Side-chain replacements in a nanobody modelled against a Sphingobium DUF1330 protein

The target was a DUF1330 domain-containing protein from an unclassified Sphingobium, with the sequence: MTIYIVSAMDKHDERLYAEYEADAHATFAGHDDIEILAISDHVRAIEGEPPGQRMVLIRAADEAAFDRWYHSPAYQAAKAKRLAASHARFTVMLD

The starting nanobody, numbered sequentially along its chain, was: QVQLVESGGGLVQAGGSLRLSCAASGFTSDIDMMAWYRQAPGKEREWVAAIIISVGLTKYADSVKGRFTISRDNAKNTVYLQMNSLKPEDTAVYYCYVLQKRQYWGQGTQVTVSA

Here is the predicted structure of the unmutated complex.
Amino acid sequence: MTIYIVSAMDKHDERLYAEYEADAHATFAGHDDIEILAISDHVRAIEGEPPGQRMVLIRAADEAAFDRWYHSPAYQAAKAKRLAASHARFTVMLD
Amino acid sequence: QVQLVESGGGLVQAGGSLRLSCAASGFTSDIDMMAWYRQAPGKEREWVAAIIISVGLTKYADSVKGRFTISRDNAKNTVYLQMNSLKPEDTAVYYCYVLQKRQYWGQGTQVTVSA
């Protein structure tokens, strides 16, 4: 069952975030069942408040596909840079 | 219409060099990242190198570090992969990747390194 992951965050270290971004995209190799559908640093609220400065939308073939990628040692190492470079607002699954 | 066109692949002897190019067109805003991936027959696609456009950061897979160089033509949305000291294990289809609001993949260019 296809699922979607939505993340929102505020970056405060652009250089370190860029290192995360490069490392994270390297981890998509071998995970053809994960796809970035949208990313933006220019989040505009239509209603309510913007949830963060940056948002990312990912599609996964199913929860198992997401879990394999997310909990991989390579992605977890990359994630440490993201958490050091930004204030995470949320990461949620829409299943 | 978004288009990625790879070129520069071919047959080369071990120890040789090739330069791959990827021309990106049809993009209406700034590109976030450009990268190269490769896939050998019967293997999973692997990441090779990336450049983050906003800061000029380059990163390489350990298997190619010191031999391959990713670069960009600032006047064009074109990324290059200079491949030196090629080995038979570098034989693969090389794919251009662009991240700009979403991900885009090229159709690939074959690189074959003979012993």

Every structure, outcome and statement about binding here comes from computational prediction, not measurement.

The first variant combined D30N, M33L and T58I. Of the original residues, only M33 in CDR1 had a steady contact, lying against target H25. The variant was superior by the score and became the reference. L33 still met H25, binder L99 lost its contact with that histidine, and N30 and I58 made no lasting contacts. No single replacement could be credited.

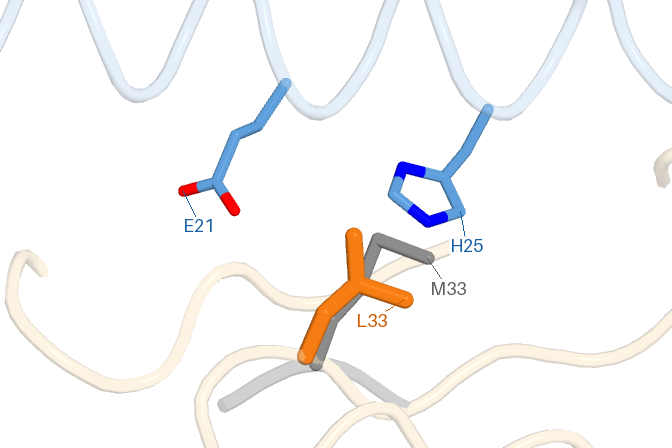
M33L beside target E21 and H25, with the old side chain gray, the new one orange and target residues blue. The close-ups each come from a single predicted structure, whose polar contacts are dashed; only those that persist from model to model count as bonds in the text.

L57Q replaced a CDR2 leucine that rested on R15, A18 and E19 of a target helix. By the score it was far inferior, and the nanobody could not be placed with confidence. Leucine probably covered the alanine and the aliphatic stems of its charged neighbours better than a polar amide could.

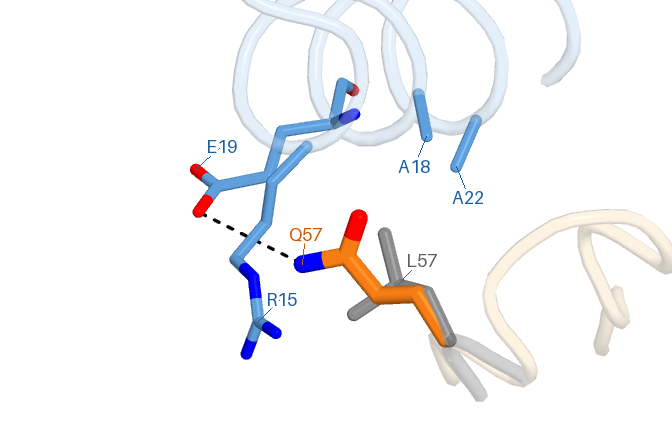
L57Q with target R15, A18, E19 and A22.

In CDR3, R102 formed a salt bridge with target E35 and leaned on target L37. Its replacement, R102T, proved inferior by the score. Threonine hydrogen-bonded to the L37 backbone, but the salt bridge was gone, as was the bond from binder Y97 to target H25. A short neutral side chain apparently could not make up for the charge pair.

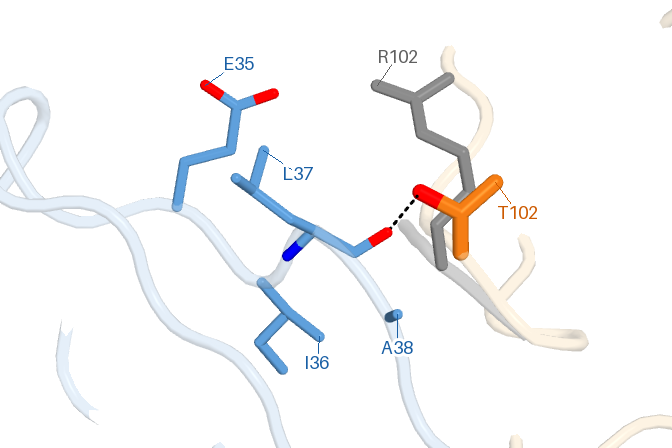
R102T with target E35, I36, L37 and A38.

I52V trimmed one carbon from a CDR2 residue touching target A18, E21 and A22. This variant was superior by the score and took over as the reference. Valine kept both alanines, while binder L33 picked up the contact with E21. The smaller side chain may have let the helix settle more comfortably.

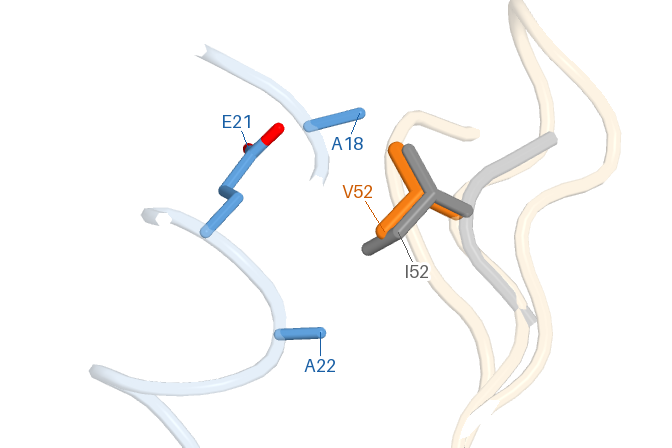
I52V with target A18, E21 and A22.

D32E, I53N and Q100S came together. Binder D32 paired with target R54 while lying near the like charge of target E21; I53 and Q100 had no persistent partners. The combination was superior by the score, and all three were carried forward. E32 had the same charged neighbours, N53 stayed free, and S100 grazed target I39, so the contacts did little to explain the gain.

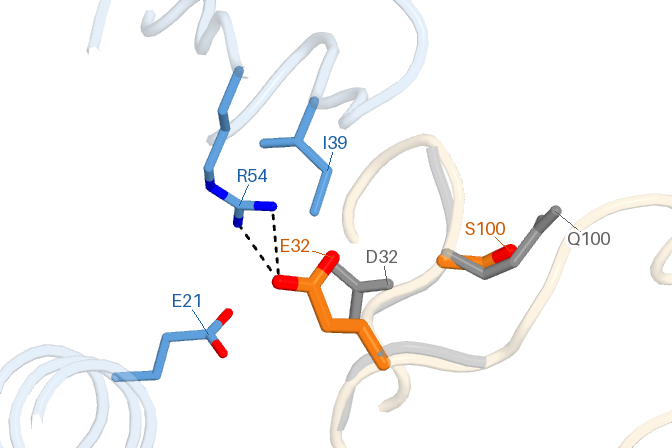
D32E and Q100S with target E21, I39 and R54.

S100V then replaced that CDR3 serine, with its faint touch on target I39. The result was inferior by the score. Valine found no steady partner, so it may have added hydrophobic surface without burying it.

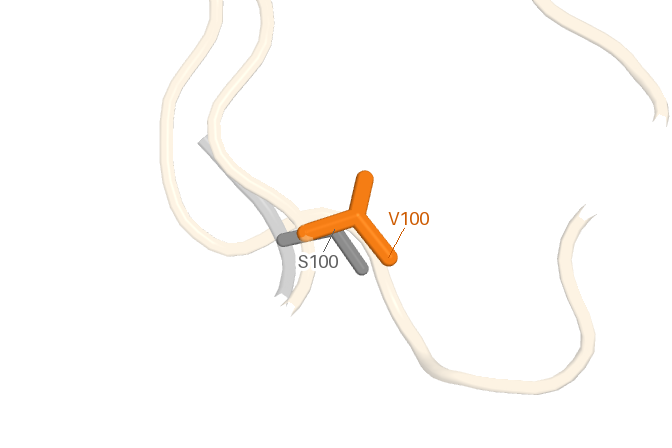
S100V, with no target residue near enough to be drawn.

E32L removed the binder carboxylate that bridged to target R54 and lay near target E21. By the score, it was inferior to the reference. Leucine settled against target I39 and framework R45 gained a salt bridge with target D32, but binder Q103 lost its main-chain bond to target I36. The R54 pairing seemed worth more than relief from E21.

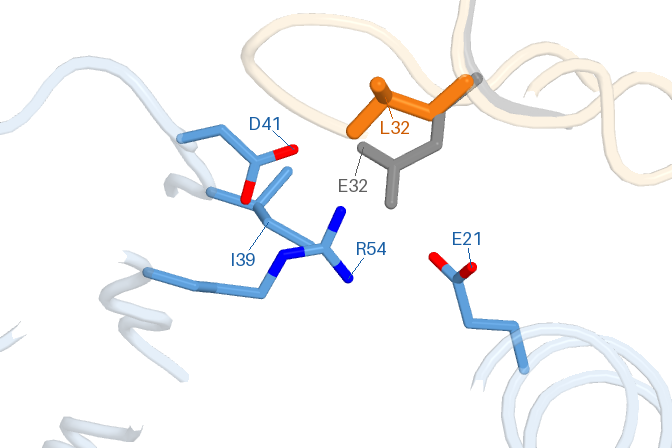
E32L with target E21, I39, D41 and R54.

E32S put a small polar residue between the same two target charges. It was inferior by the score. Serine only brushed E21 and had no bridge to R54. Binder Y37 took over from Y97 at target H25, and binder L99 let go of target I36. Since neither neutral residue helped, the acid at position 32 probably mattered.

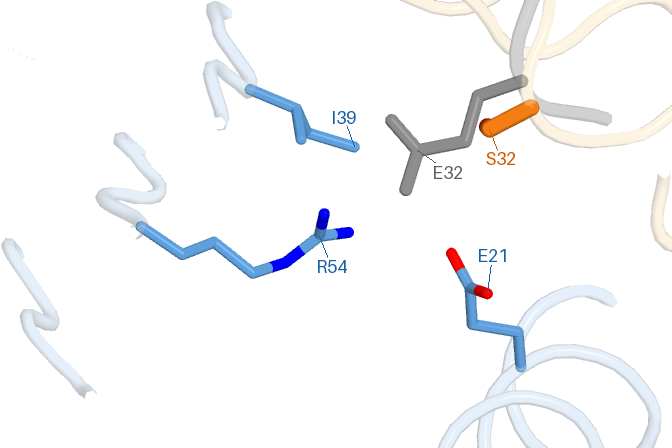
E32S with target E21, I39 and R54.

Y97R exchanged a tyrosine at the base of CDR3 that both lay against target H25 and hydrogen-bonded to it. The score placed this variant as inferior. Arginine kept both interactions and also reached target F28, so lost contacts were not the explanation. Partly burying a charge may have been costly.

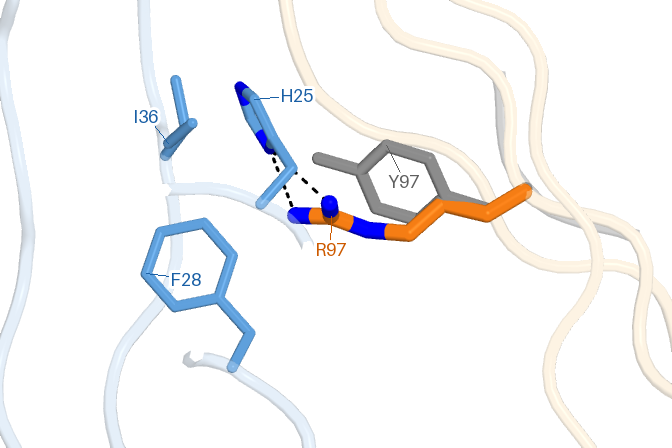
Y97R with target H25, F28 and I36.

L33R introduced a charge where leucine covered target E21 and H25. This variant was far inferior by the score and gave no reliable binding arrangement. Despite the nearby glutamate, a site that had accepted methionine and leucine was probably too enclosed for arginine.

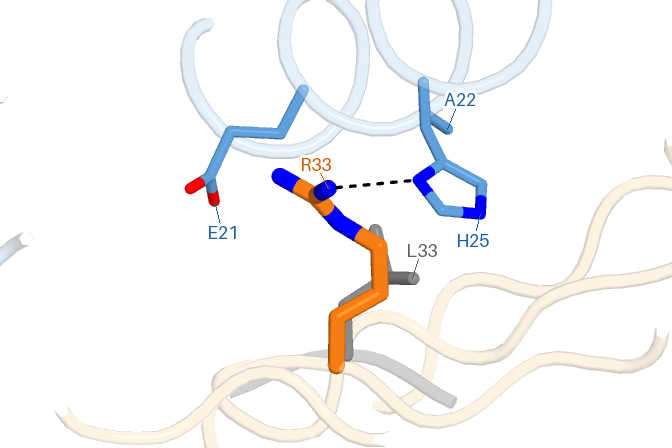
L33R with target E21, A22 and H25.

Y97P, S100Y and Q103N altered CDR3 together. Y97 had held target H25 and S100 had grazed I39, while Q103 lay along target E35 and I36, making two hydrogen bonds to the I36 backbone. The outcome was far inferior by the score, and the nanobody shifted. P97 had no steady contact, Y100 spread over target I36, A38 and I39, and N103 bonded to the I34 backbone instead. Binder E32 lost target R54, and binder V52 and K59 lost target A22. The new contacts seemed a poor trade for the original arrangement.

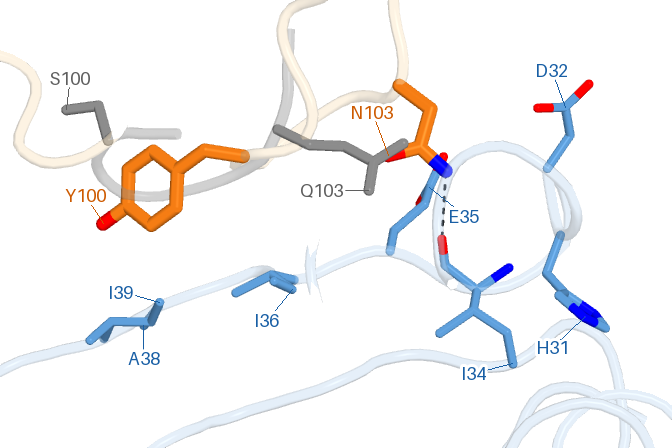
Q103N and S100Y with target I34, E35, I36, A38 and I39, the old binder laid onto the new pose.

Another variant carried E32D, K101R and Q103M. E32 had paired with target R54, K101 had a main-chain bond to target I39, and Q103 had its two bonds to I36. It was inferior by the score. Both main-chain pairings survived and M103 reached target F28, but the extra bond to I36 disappeared and binder D32 made only glancing contacts. Either polar loss could have contributed, although aspartate had reached R54 in earlier designs.

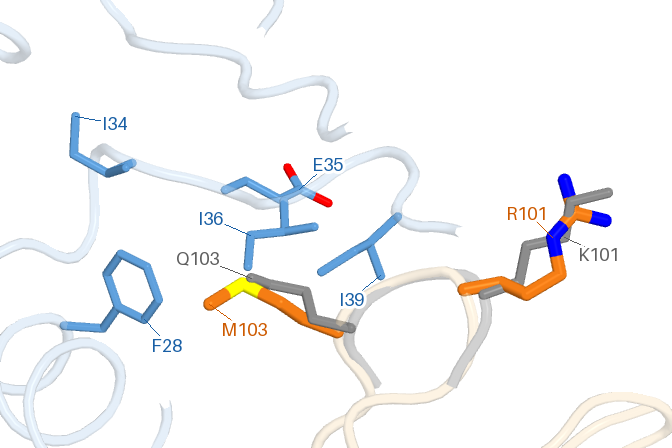
Q103M and K101R with target F28, I34, E35, I36 and I39.

S54A removed the hydroxyl from a CDR2 serine that just reached target A18. By the score this was inferior. Alanine had no consistent contact, but so faint a loss hardly explained the result; the serine may have helped shape the loop.

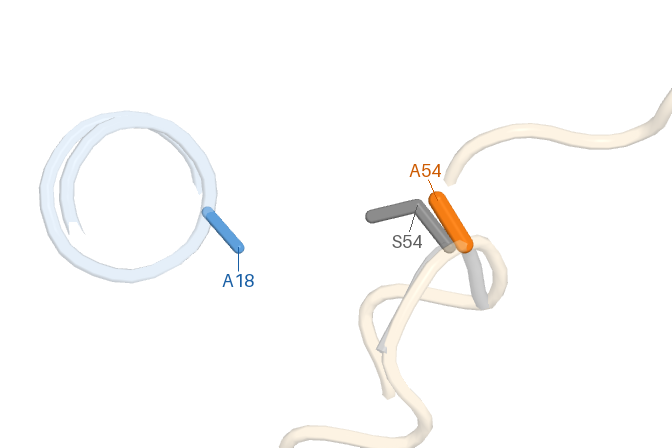
S54A with target A18.

V55P, L99T and R102I spanned two loops. V55 lay on target E14 and R15 and bonded to R15 through its backbone, L99 nestled against target I36 and I39, and R102 engaged target E35 and L37. The trio was far inferior by the score, with no dependable placement. Proline lacks a backbone NH, threonine offers less hydrophobic surface and isoleucine cannot pair charges, so any of them could have been responsible.

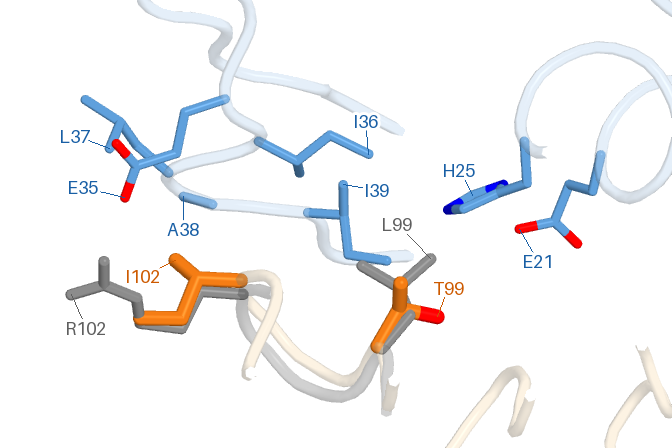
R102I and L99T with target H25, E35, I36, L37 and I39, the variant laid onto the earlier design's pose.

V52P, L57G and Y97F replaced residues touching the target helix: V52 at A18 and A22, L57 at A18 and E19, and Y97 at H25. Far inferior by the score, this variant retained little of that CDR2 packing. P52 had no steady partner, G57 skimmed E19 and A22, and binder K59 lost its bridge to E19. F97 touched H25 without a hydrogen bond. Uncovering the helix was a plausible cause, though it was not isolated.

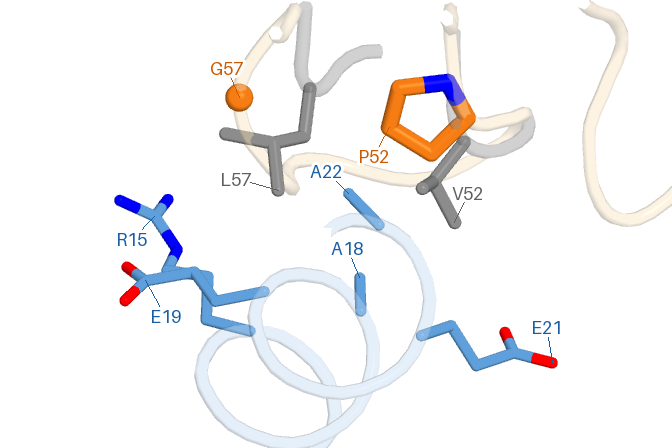
L57G and V52P with target R15, A18, E19, E21 and A22.

K101I changed a residue whose only steady contact was its main-chain bond to target I39. The variant was inferior by the score. That bond persisted, but binder R102 lost target E35 and L37, and Q103 lost its main-chain bond to I36. The branched side chain may have disturbed how CDR3 lay along the target strand.

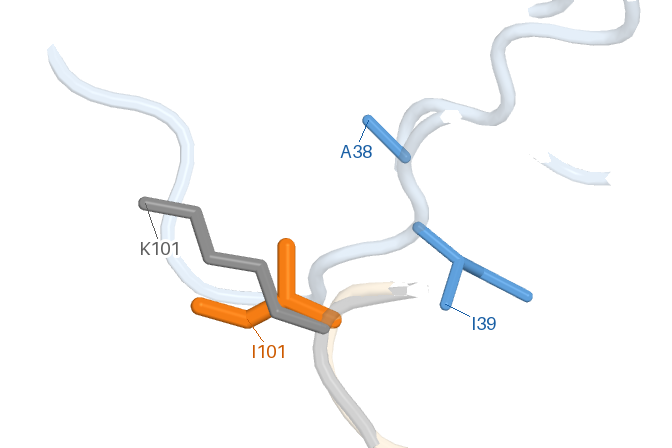
K101I with target A38 and I39.

V55W, K59N and R102Y were tried together. V55 had met target E14 and R15, K59 had bridged to target E19 and D23 despite nearby target K81, and R102 had bridged to E35. The score rated the variant far inferior. W55 added target A18 but lost the backbone bond to R15, N59 hardly reached A22 and D23, and Y102 rested on A38. Hydrogen bonds from binder Y37, Y97 and Q103 also broke. Removing two positive charges facing acidic residues probably contributed.

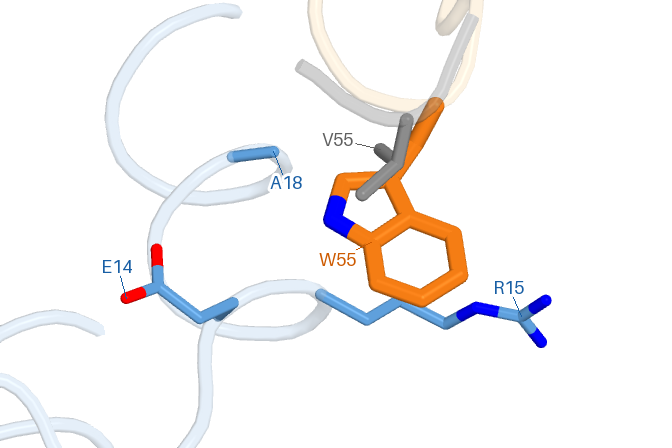
V55W with target E14, R15 and A18.

L57F, K59R and Y97F each kept the broad character of the old residue. L57 had covered target A18 and E19, K59 had paired with E19 and D23, and Y97 had bonded to H25. The variant was far inferior by the score. F57 extended to target A22, R59 kept only the D23 bridge, and F97 lost the hydrogen bond. Those polar losses or crowding by larger CDR2 side chains might have been to blame.

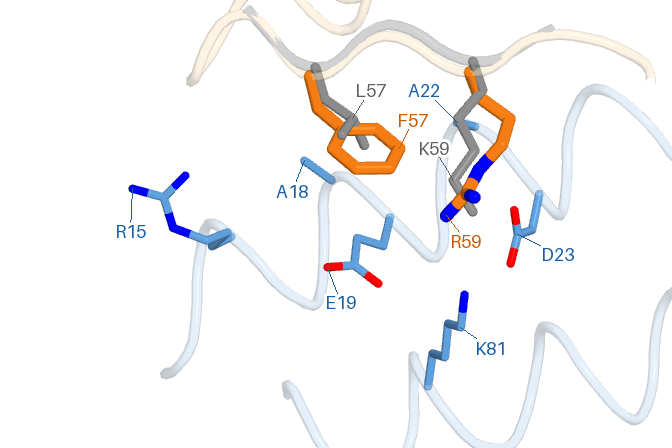
K59R and L57F with target A18, E19, A22, D23 and K81.

The best design overall carried D30N, D32E, M33L, I52V, I53N, T58I and Q100S. It was far superior to the start by the score, and its interface was predicted with confidence.

Its sequence was: QVQLVESGGGLVQAGGSLRLSCAASGFTSNIELMAWYRQAPGKEREWVAAIVNSVGLIKYADSVKGRFTISRDNAKNTVYLQMNSLKPEDTAVYYCYVLSKRQYWGQGTQVTVSA

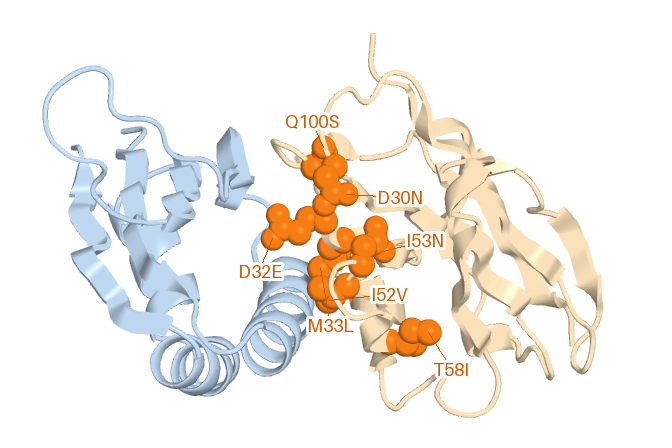
The final complex, target pale blue and binder pale orange, with side chains that differ from the start as orange spheres.

The predictions favored modest aliphatic side chains against the target helix, with binder L33, V52, V55 and L57 covering the face from E14 to H25. They also favored tyrosine at 97 for H25, while framework Y37 and W47 stayed against the helix near target A26. Along the target strand, the preferred CDR3 placed L99 on I36 and I39, with K101 and Q103 pairing to their backbone. Charges did best with their partners retained: binder E32 with target R54, K59 with E19 and D23, and R102 with E35.

The models argued against arginine at 33 or 97, glutamine at 57, neutral residues at 32 or 102, valine at 100, isoleucine at 101 and alanine at 54. Prolines and added aromatic bulk also fared badly, though only in combinations. Extra contacts did not by themselves bring better predicted binding.